# An antibody Fv against the addiction module antitoxin RelB

The target was the addiction module antitoxin RelB from the Parcubacteria group: MAQPQTGVEIKYHPLVFRVDIPKLDKAVRERIKISIEKKLAIAPLLYGIPLRNELRPLRKVRIGDYRILFLLEDMEVFIIAIGNRKEIYKLTKKRIQVYTIW

The starting Fv, with each chain numbered sequentially: VH: DVQLQQSGAELVRPGASVKLSCKASGYTDPHVIVHWVKQTPVHGLEWIGAIYLRYGGAAYSQKFKGKATKTADKSSSTAYMELRSLTSEDSAVYYCTINFRDSLLLDYWGQGTLVTVSS VL: DIVMTQSPKSMSMSVGERVTLSCKASENIYDILSWYQQKPEQSPKLLIYGASTRHTGVPDRFTGSGSATDFTLTLSSVQAEDLADYYCGQDYDSRYTFGAGTKLELK

Here is the predicted structure of the unmutated complex.
């Protein structure tokens, strides 16, 4: 059995806590918190699904109708946006705009 | 201590170009975004654009597309901005300021560079 | 782009007076608004962020408030050292746009 990945650091875009999280009801916040702790903090490559096109090299995790979009570099997960699947990709494009994030 | 050191004042003729620099130091976080801001008495502070030092991606205000070009030297932590086809409307003080990726605060500003375009 | 509209353009005050400056955004920016102070011949300095949070070293006579589209900066008792230009700026969409500023002068 492979050992759990250790040393993974979780960082957040400032608007995740200031905008994204406050919009969520309590149950959804808890599910997202658990997914970050149990998936992203442990094995972000395994659980993160690569995105394509303009959102490369970002990855996503699905939580029901919600998504966590993040960048993985070395031992760091940078969470860029959390939100409903219907809005999250457009929100993320706006949030990262012309900044290159690879 | 974070410091932003900008290049010196420029006196230039219409039609010329000028390249301004902003050297950032005193930090350990590699995720630095450098912003350029124009200041005139008429318009106050105007955001020109930004460059991400680590990755080199640049953004421009629509007003300044075609006027300004941004580059960076990651190894020296220096951002550059070239202003081309200068006119008297480009006479201004130009500031650089930074934020770190995990903060949106513009809490460090350079001293400003005066550009004077005169015939 | 998000347009920031400040008012008034200038005002003259006596020391000790209460001052209120206005900043309006063209769309909802939540509380993602900063205020900057610029004294003559100096660089801008961050004063308030998150609409209401004072940056380090800012006196408590400065109070920021508002959300969504309407924001205010209040000085409860203006001091001589508060003579400056004041700018609001938004950082909600990864592009920083500023208001045109308010000049604060002594009578």
């Amino acid at each position: 059995m492979a050992q759990p990945q250790t040393g993974v650091e979780i960082k957040y875009h400032p608007l995740v806590f200031r905008v994204d999280i406050p919009k969520l009801d309590k149950a959804v916040r808890e599910r997202i918190k658990i997914s970050i702790e149990k998936k992203l903090a442990i094995a972000p490559l395994l659980y993160g699904i690569p995105l394509r096109n303009e959102l490369r090299p970002l990855r996503k995790v699905r939580i029901g109708d919600y998504r966590i979009l993040f960048l993985l570099e070395d031992m760091e997960v940078f969470i860029i946006a959390i939100g409903n699947r219907k809005e999250i990709y457009k929100l993320t494009k706006k949030r990262i705009q012309v900044y290159t994030i690879w | 201590d974070v410091q932003l050191q900008q290049s010196g004042a420029e006196l230039v003729r219409p039609g010329a170009s000028v390249k301004l620099s902003c050297k950032a130091s005193g930090y350990t976080d590699p995720h630095v975004i450098v912003h350029w801001v124009k200041q005139t008495p008429v318009h106050g502070l105007e955001w020109i654009g930004a460059i991400y030092l680590r990755y080199g991606g640049a953004a421009y205000s629509q007003k300044f597309k075609g006027k300004a070009t941004k580059t960076a030297d990651k190894s020296s932590s220096t951002a550059y901005m070239e202003l081309r086809s200068l006119t008297s409307e480009d006479s201004a003080v130009y500031y650089c300021t930074i934020n770190f990726r995990d903060s949106l605060l513009l809490d460090y500003w350079g001293q400003g560079t005066l550009v004077t375009v005169s015939s | 782009d998000i347009v920031m509209t400040q008012s008034p353009k200038s005002m003259s005050m006596s020391v000790g007076e209460r001052v209120t400056l206005s900043c309006k955004a063209s769309e909802n920016i939540y509380d993602i608004l900063s205020w900057y102070q610029q004294k003559p011949e100096q660089s801008p300095k961050l004063l308030i962020y998150g609409a209401s949070t004072r940056h380090t070293g800012v006196p408590d006579r400065f109070t920021g408030s508002g959300s969504a589209t309407d924001f205010t900066l209040t000085l409860s008792s203006v001091q001589a050292e508060d003579l400056a230009d004041y700018y609001c700026g938004q950082d909600y969409d990864s592009r920083y746009t500023f208001g045109a500023g308010t000049k604060l002068e002594l009578k």

All structures and outcomes here came from prediction, and nothing was measured in the lab.

## Heavy CDR2 and the light-chain loops

The first design combined heavy Y55G with light Y30R and was a far poorer predicted binder. Heavy Tyr55, in CDR2, had hydrogen-bonded to target Glu73 and lain against Ile101 and Trp102, whereas glycine only grazed Trp102. Light Arg30, in CDR1, still met target Val19, but the salt bridge from light Glu27 to target Lys94 disappeared. Either change could have been responsible, and the starting Fv remained the working design.

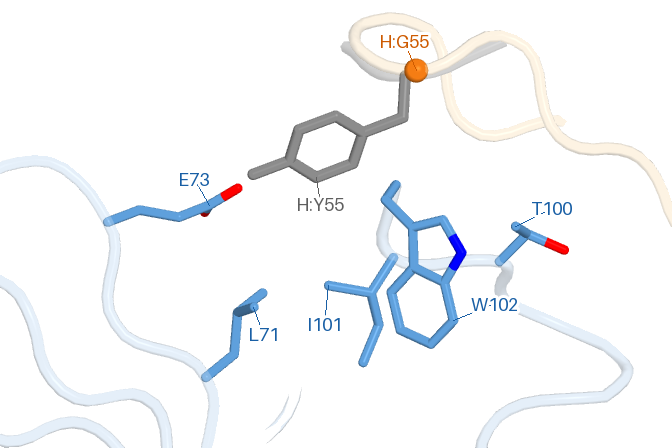
Heavy Y55G near target Glu73, Ile101 and Trp102, with the old side chain gray, the new one orange and target residues blue. Dashes in these pictures mark polar contacts in a single prediction; the text follows the consensus of the predictions, so the two can differ.

Heavy A58V together with light S94Y came out behind in the prediction. Heavy position 58, in CDR2, stayed at the fringe of the interface. In light CDR3, Ser94 had hydrogen-bonded to the backbone of target Arg95; tyrosine instead reached Val98 and Tyr99, hydrogen-bonding to the latter. Nearby light-chain contacts with target Lys94 and Gln97 were lost, so the ring may have crowded its loop, although the two changes were not separated.

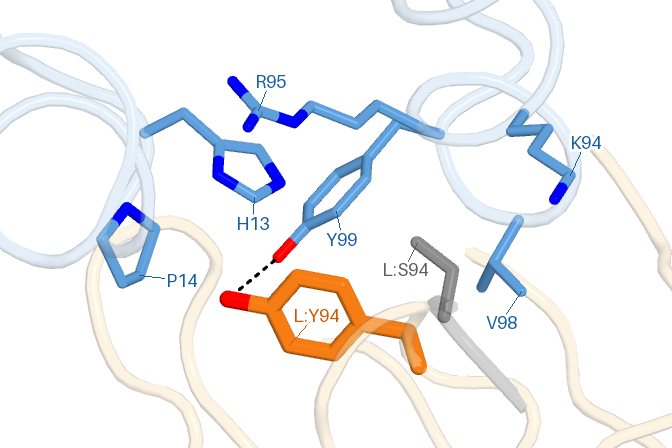
Light S94Y with target Arg95, Val98 and Tyr99.

Light I32K was predicted to be severely damaging. Ile32, in CDR1, had nestled against Leu15, Arg18 and Val19 on a target helix, and with lysine the complex could not be modelled reliably. A positive charge probably had no place among two aliphatic side chains and an arginine.

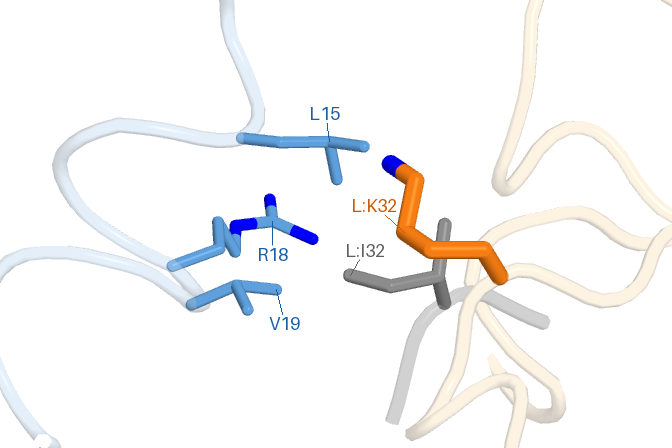
Light I32K beside target Leu15, Arg18 and Val19.

## The heavy-chain loops

With heavy H35Y, predicted binding was weaker. Neither residue at this CDR1 position consistently touched the target. Elsewhere one backbone hydrogen bond formed and another broke, so the contacts offered no clear explanation.

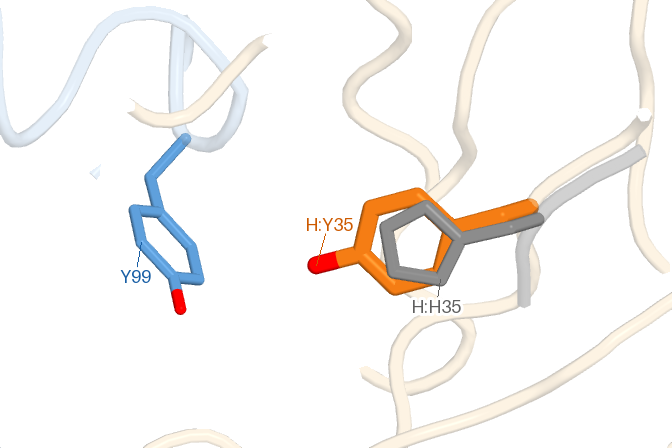
Heavy H35Y and target Tyr99.

Heavy Y55L was predicted to be tolerated, though it was not kept. Leucine gave up the hydrogen bond to target Glu73 and only brushed Tyr99 and Ile101, so neither that bond nor the ring appeared essential. The backbone hydrogen bond from light Asp93 to target Gln97 also vanished without evident cost.

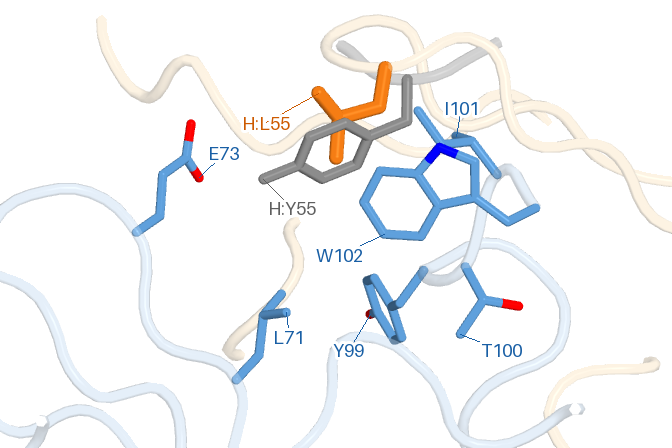
Heavy Y55L among target Glu73, Tyr99, Ile101 and Trp102.

Heavy S103P was computed to be highly unfavorable. Ser103, in CDR3, had only skimmed target Pro14, yet proline left no trustworthy model of the complex. Its restricted backbone may have distorted the loop that presented heavy Arg101 and Leu104 to the target.

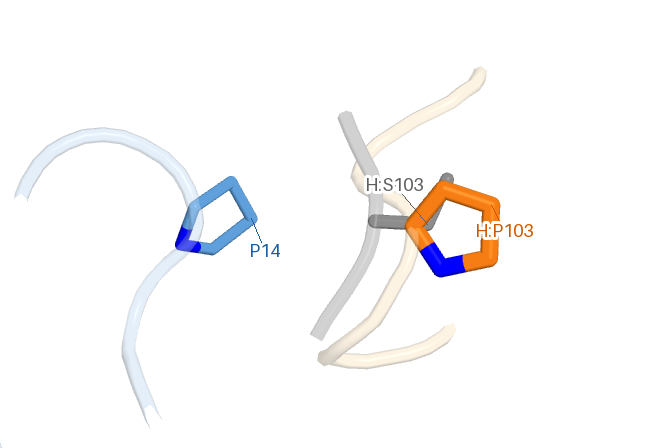
Heavy S103P next to target Pro14.

At the same position, heavy S103L gave a poorer predicted binder. Leucine got no more purchase on target Pro14 than serine had, and a new salt bridge from heavy Asp102 to target Lys11 did not rescue it. Both replacements suggested that a small polar residue suited this spot.

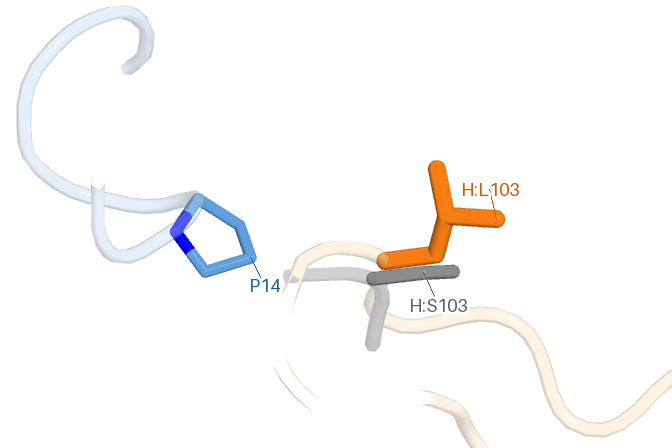
Heavy S103L next to target Pro14.

Heavy D29E left predicted binding essentially unchanged and was not adopted. This CDR1 position had no lasting contact with the target in either form, and the longer side chain preserved the charge.

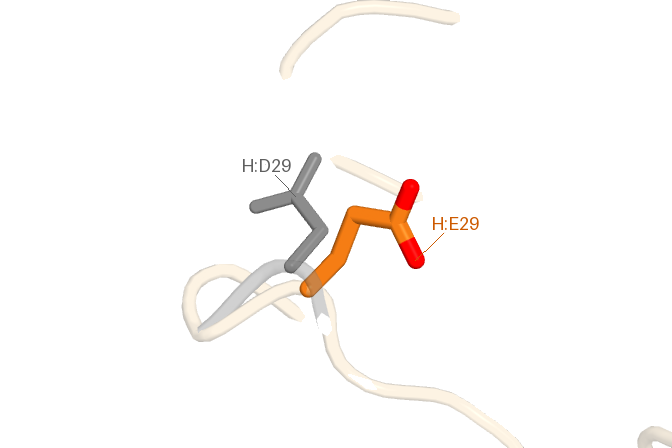
Heavy D29E, with no target residue close enough to draw.

The charge reversal heavy D102R was predicted to be damaging. Asp102, in CDR3, had sat loosely by target Tyr12 and Pro14, while arginine pressed against Lys11 on a target strand. Repulsion between the two positive charges was the likely cost, despite extra salt bridges from heavy Arg54 and Arg101.

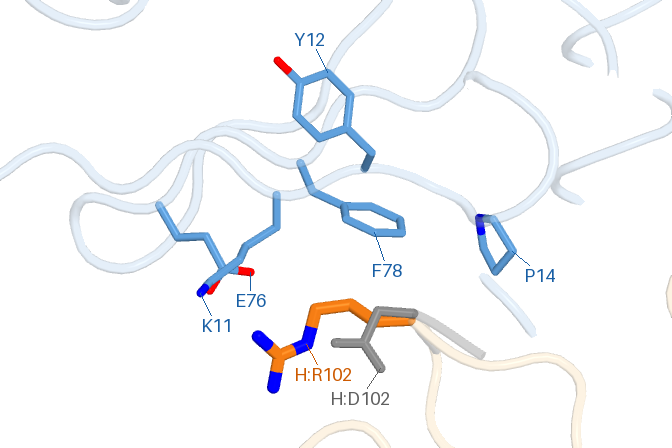
Heavy D102R with target Lys11, Tyr12 and Pro14.

## Contacts along the target's helices and tail

Light Y30L came out behind in the prediction. Leucine still touched target Val19, but light Tyr92 lost its contact with target Leu15, and light Glu27 its salt bridge to target Lys94. That bridge had also broken in the design containing light Y30R, hinting that the ring helped position its neighbors.

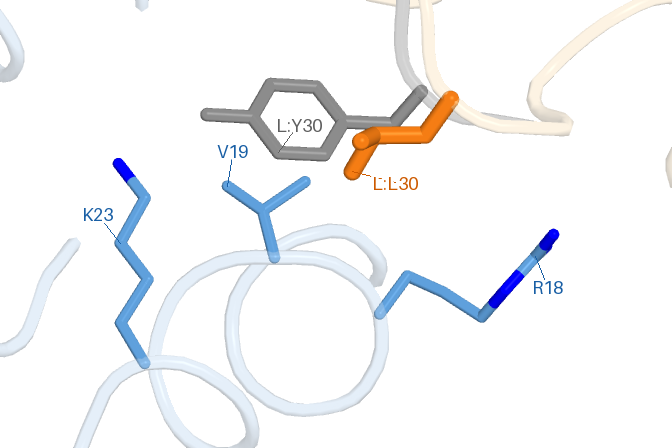
Light Y30L near target Arg18, Val19 and Lys23.

Heavy A58T paired with light D91E was computed to be favorable, and this became the working design. Heavy Thr58 lay lightly against Gln97 and Val98 in the target's C-terminal tail, where alanine had just reached Val98. Light position 91, in CDR3, made no persistent target contact before or after, and heavy Ile33 lost its packing against target Tyr99. The contacts did not explain the gain, and neither change could be credited alone.

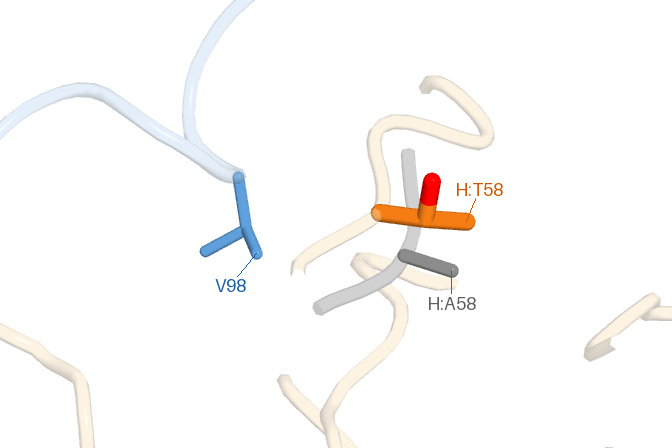
Heavy A58T beside target Val98.

Heavy R101K with light R95T was predicted to be tolerated, and the working design stood. In heavy CDR3, lysine reproduced the arginine's salt bridge to target Glu76 and its packing against Phe78 and Tyr99, as might be expected of another long, positive side chain. Light Thr95 gave up the arginine's hydrogen bond and packing with target Gln97, while light Ser94 gained a backbone hydrogen bond to target Lys94. Offsetting effects could not be excluded.

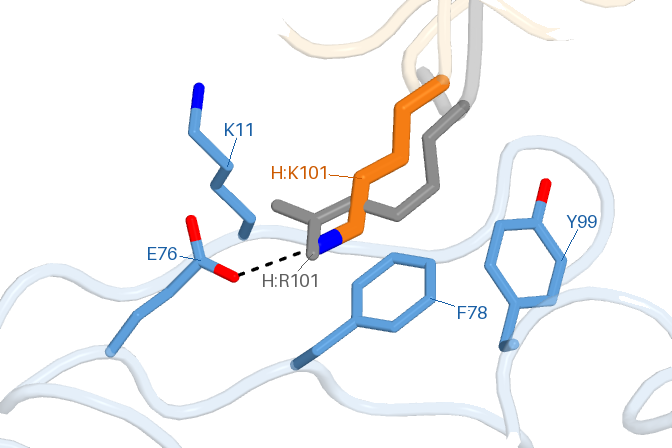
Heavy R101K with target Glu76, Phe78 and Tyr99.

Light Y96R was predicted to be advantageous and was carried forward. Neither tyrosine nor arginine at this CDR3 position held a contact with the target, but their neighbors gained several. Light Tyr92 packed against target Val19, light Asp93 formed a salt bridge with target Lys94, and light Ser94 made a backbone hydrogen bond to that same lysine. The benefit therefore seemed indirect, perhaps through a change in the loop's shape.

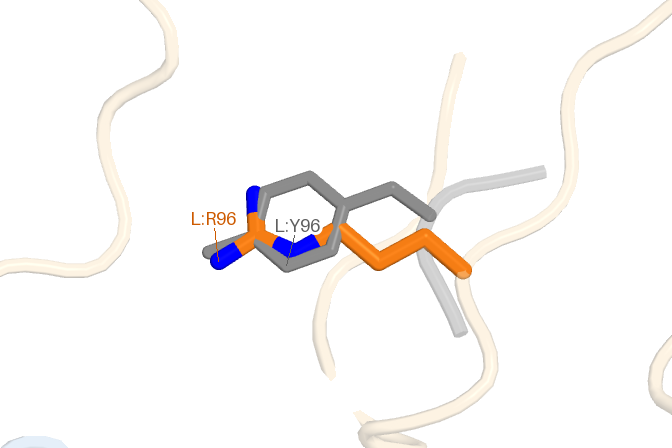
Light Y96R, with no target residue close enough to draw.

Predicted binding was weaker with light Y92N. The tyrosine had spanned Val19 and Lys94, on two target helices, whereas asparagine only just reached Leu15 and Lys94. The salt bridge from light Asp93 to target Lys94 went too. The small amide probably could not replace the broad surface of the ring.

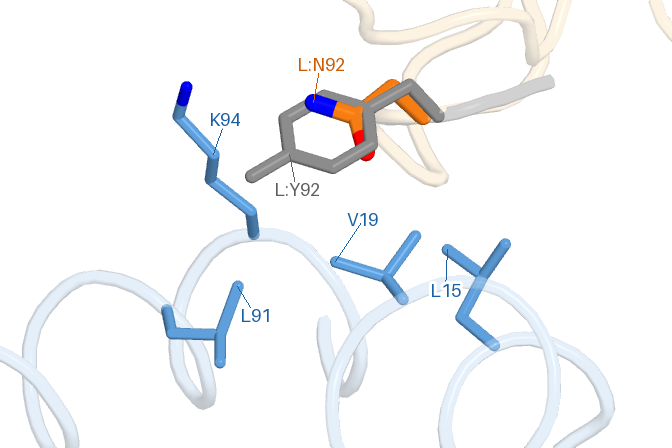
Light Y92N among target Leu15, Val19, Leu91 and Lys94.

## Heavy CDR2 at target Glu73

Heavy Y55R came out ahead in the prediction and was kept. Arginine exchanged the tyrosine's hydrogen bond to target Glu73 for a salt bridge, giving up close packing against Glu73 and Ile101. Heavy Arg54 paired with the same glutamate. Since leucine had been neutral here in an earlier background, the gain plausibly came from matching the charge of this acidic strand.

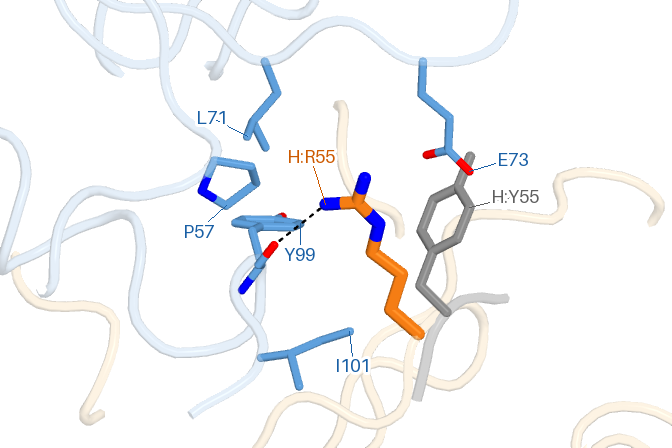
Heavy Y55R with target Glu73, Tyr99 and Ile101.

## The interface as a whole

The best design carried heavy Y55R and A58T with light D91E and Y96R. It was a far better predicted binder than the starting Fv, and its interface was modelled with confidence.

Its sequence was: VH: DVQLQQSGAELVRPGASVKLSCKASGYTDPHVIVHWVKQTPVHGLEWIGAIYLRRGGTAYSQKFKGKATKTADKSSSTAYMELRSLTSEDSAVYYCTINFRDSLLLDYWGQGTLVTVSS VL: DIVMTQSPKSMSMSVGERVTLSCKASENIYDILSWYQQKPEQSPKLLIYGASTRHTGVPDRFTGSGSATDFTLTLSSVQAEDLADYYCGQEYDSRRTFGAGTKLELK

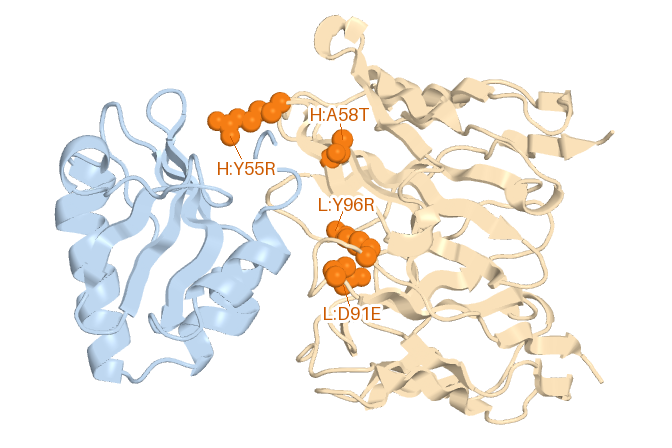
The final complex, with the target pale blue, the Fv pale orange and the changed side chains as orange spheres.

The predictions favored positive side chains facing the target's acidic strand residues: arginines at heavy 54 and 55 for Glu73, and arginine, or possibly lysine, at heavy 101 for Glu76. On the helix bearing target Pro14, Leu15 and Val19, they favored nonpolar packing from heavy Leu104 and light Ile32, with tyrosine rings at light 30 and 92. Acidic residues met the basic ones in the final model, with light Asp31 at target Arg18 and light Glu27 and Asp93 at target Lys94. Heavy Tyr52 covered target Val98 and Tyr99, and arginine at light 96 appeared to help from behind the contact surface.

The predictions argued against lysine at light 32, a positive charge at heavy 102 beside target Lys11, proline or leucine at heavy 103, tyrosine at heavy 35, and smaller replacements for the rings at light 30 and 92.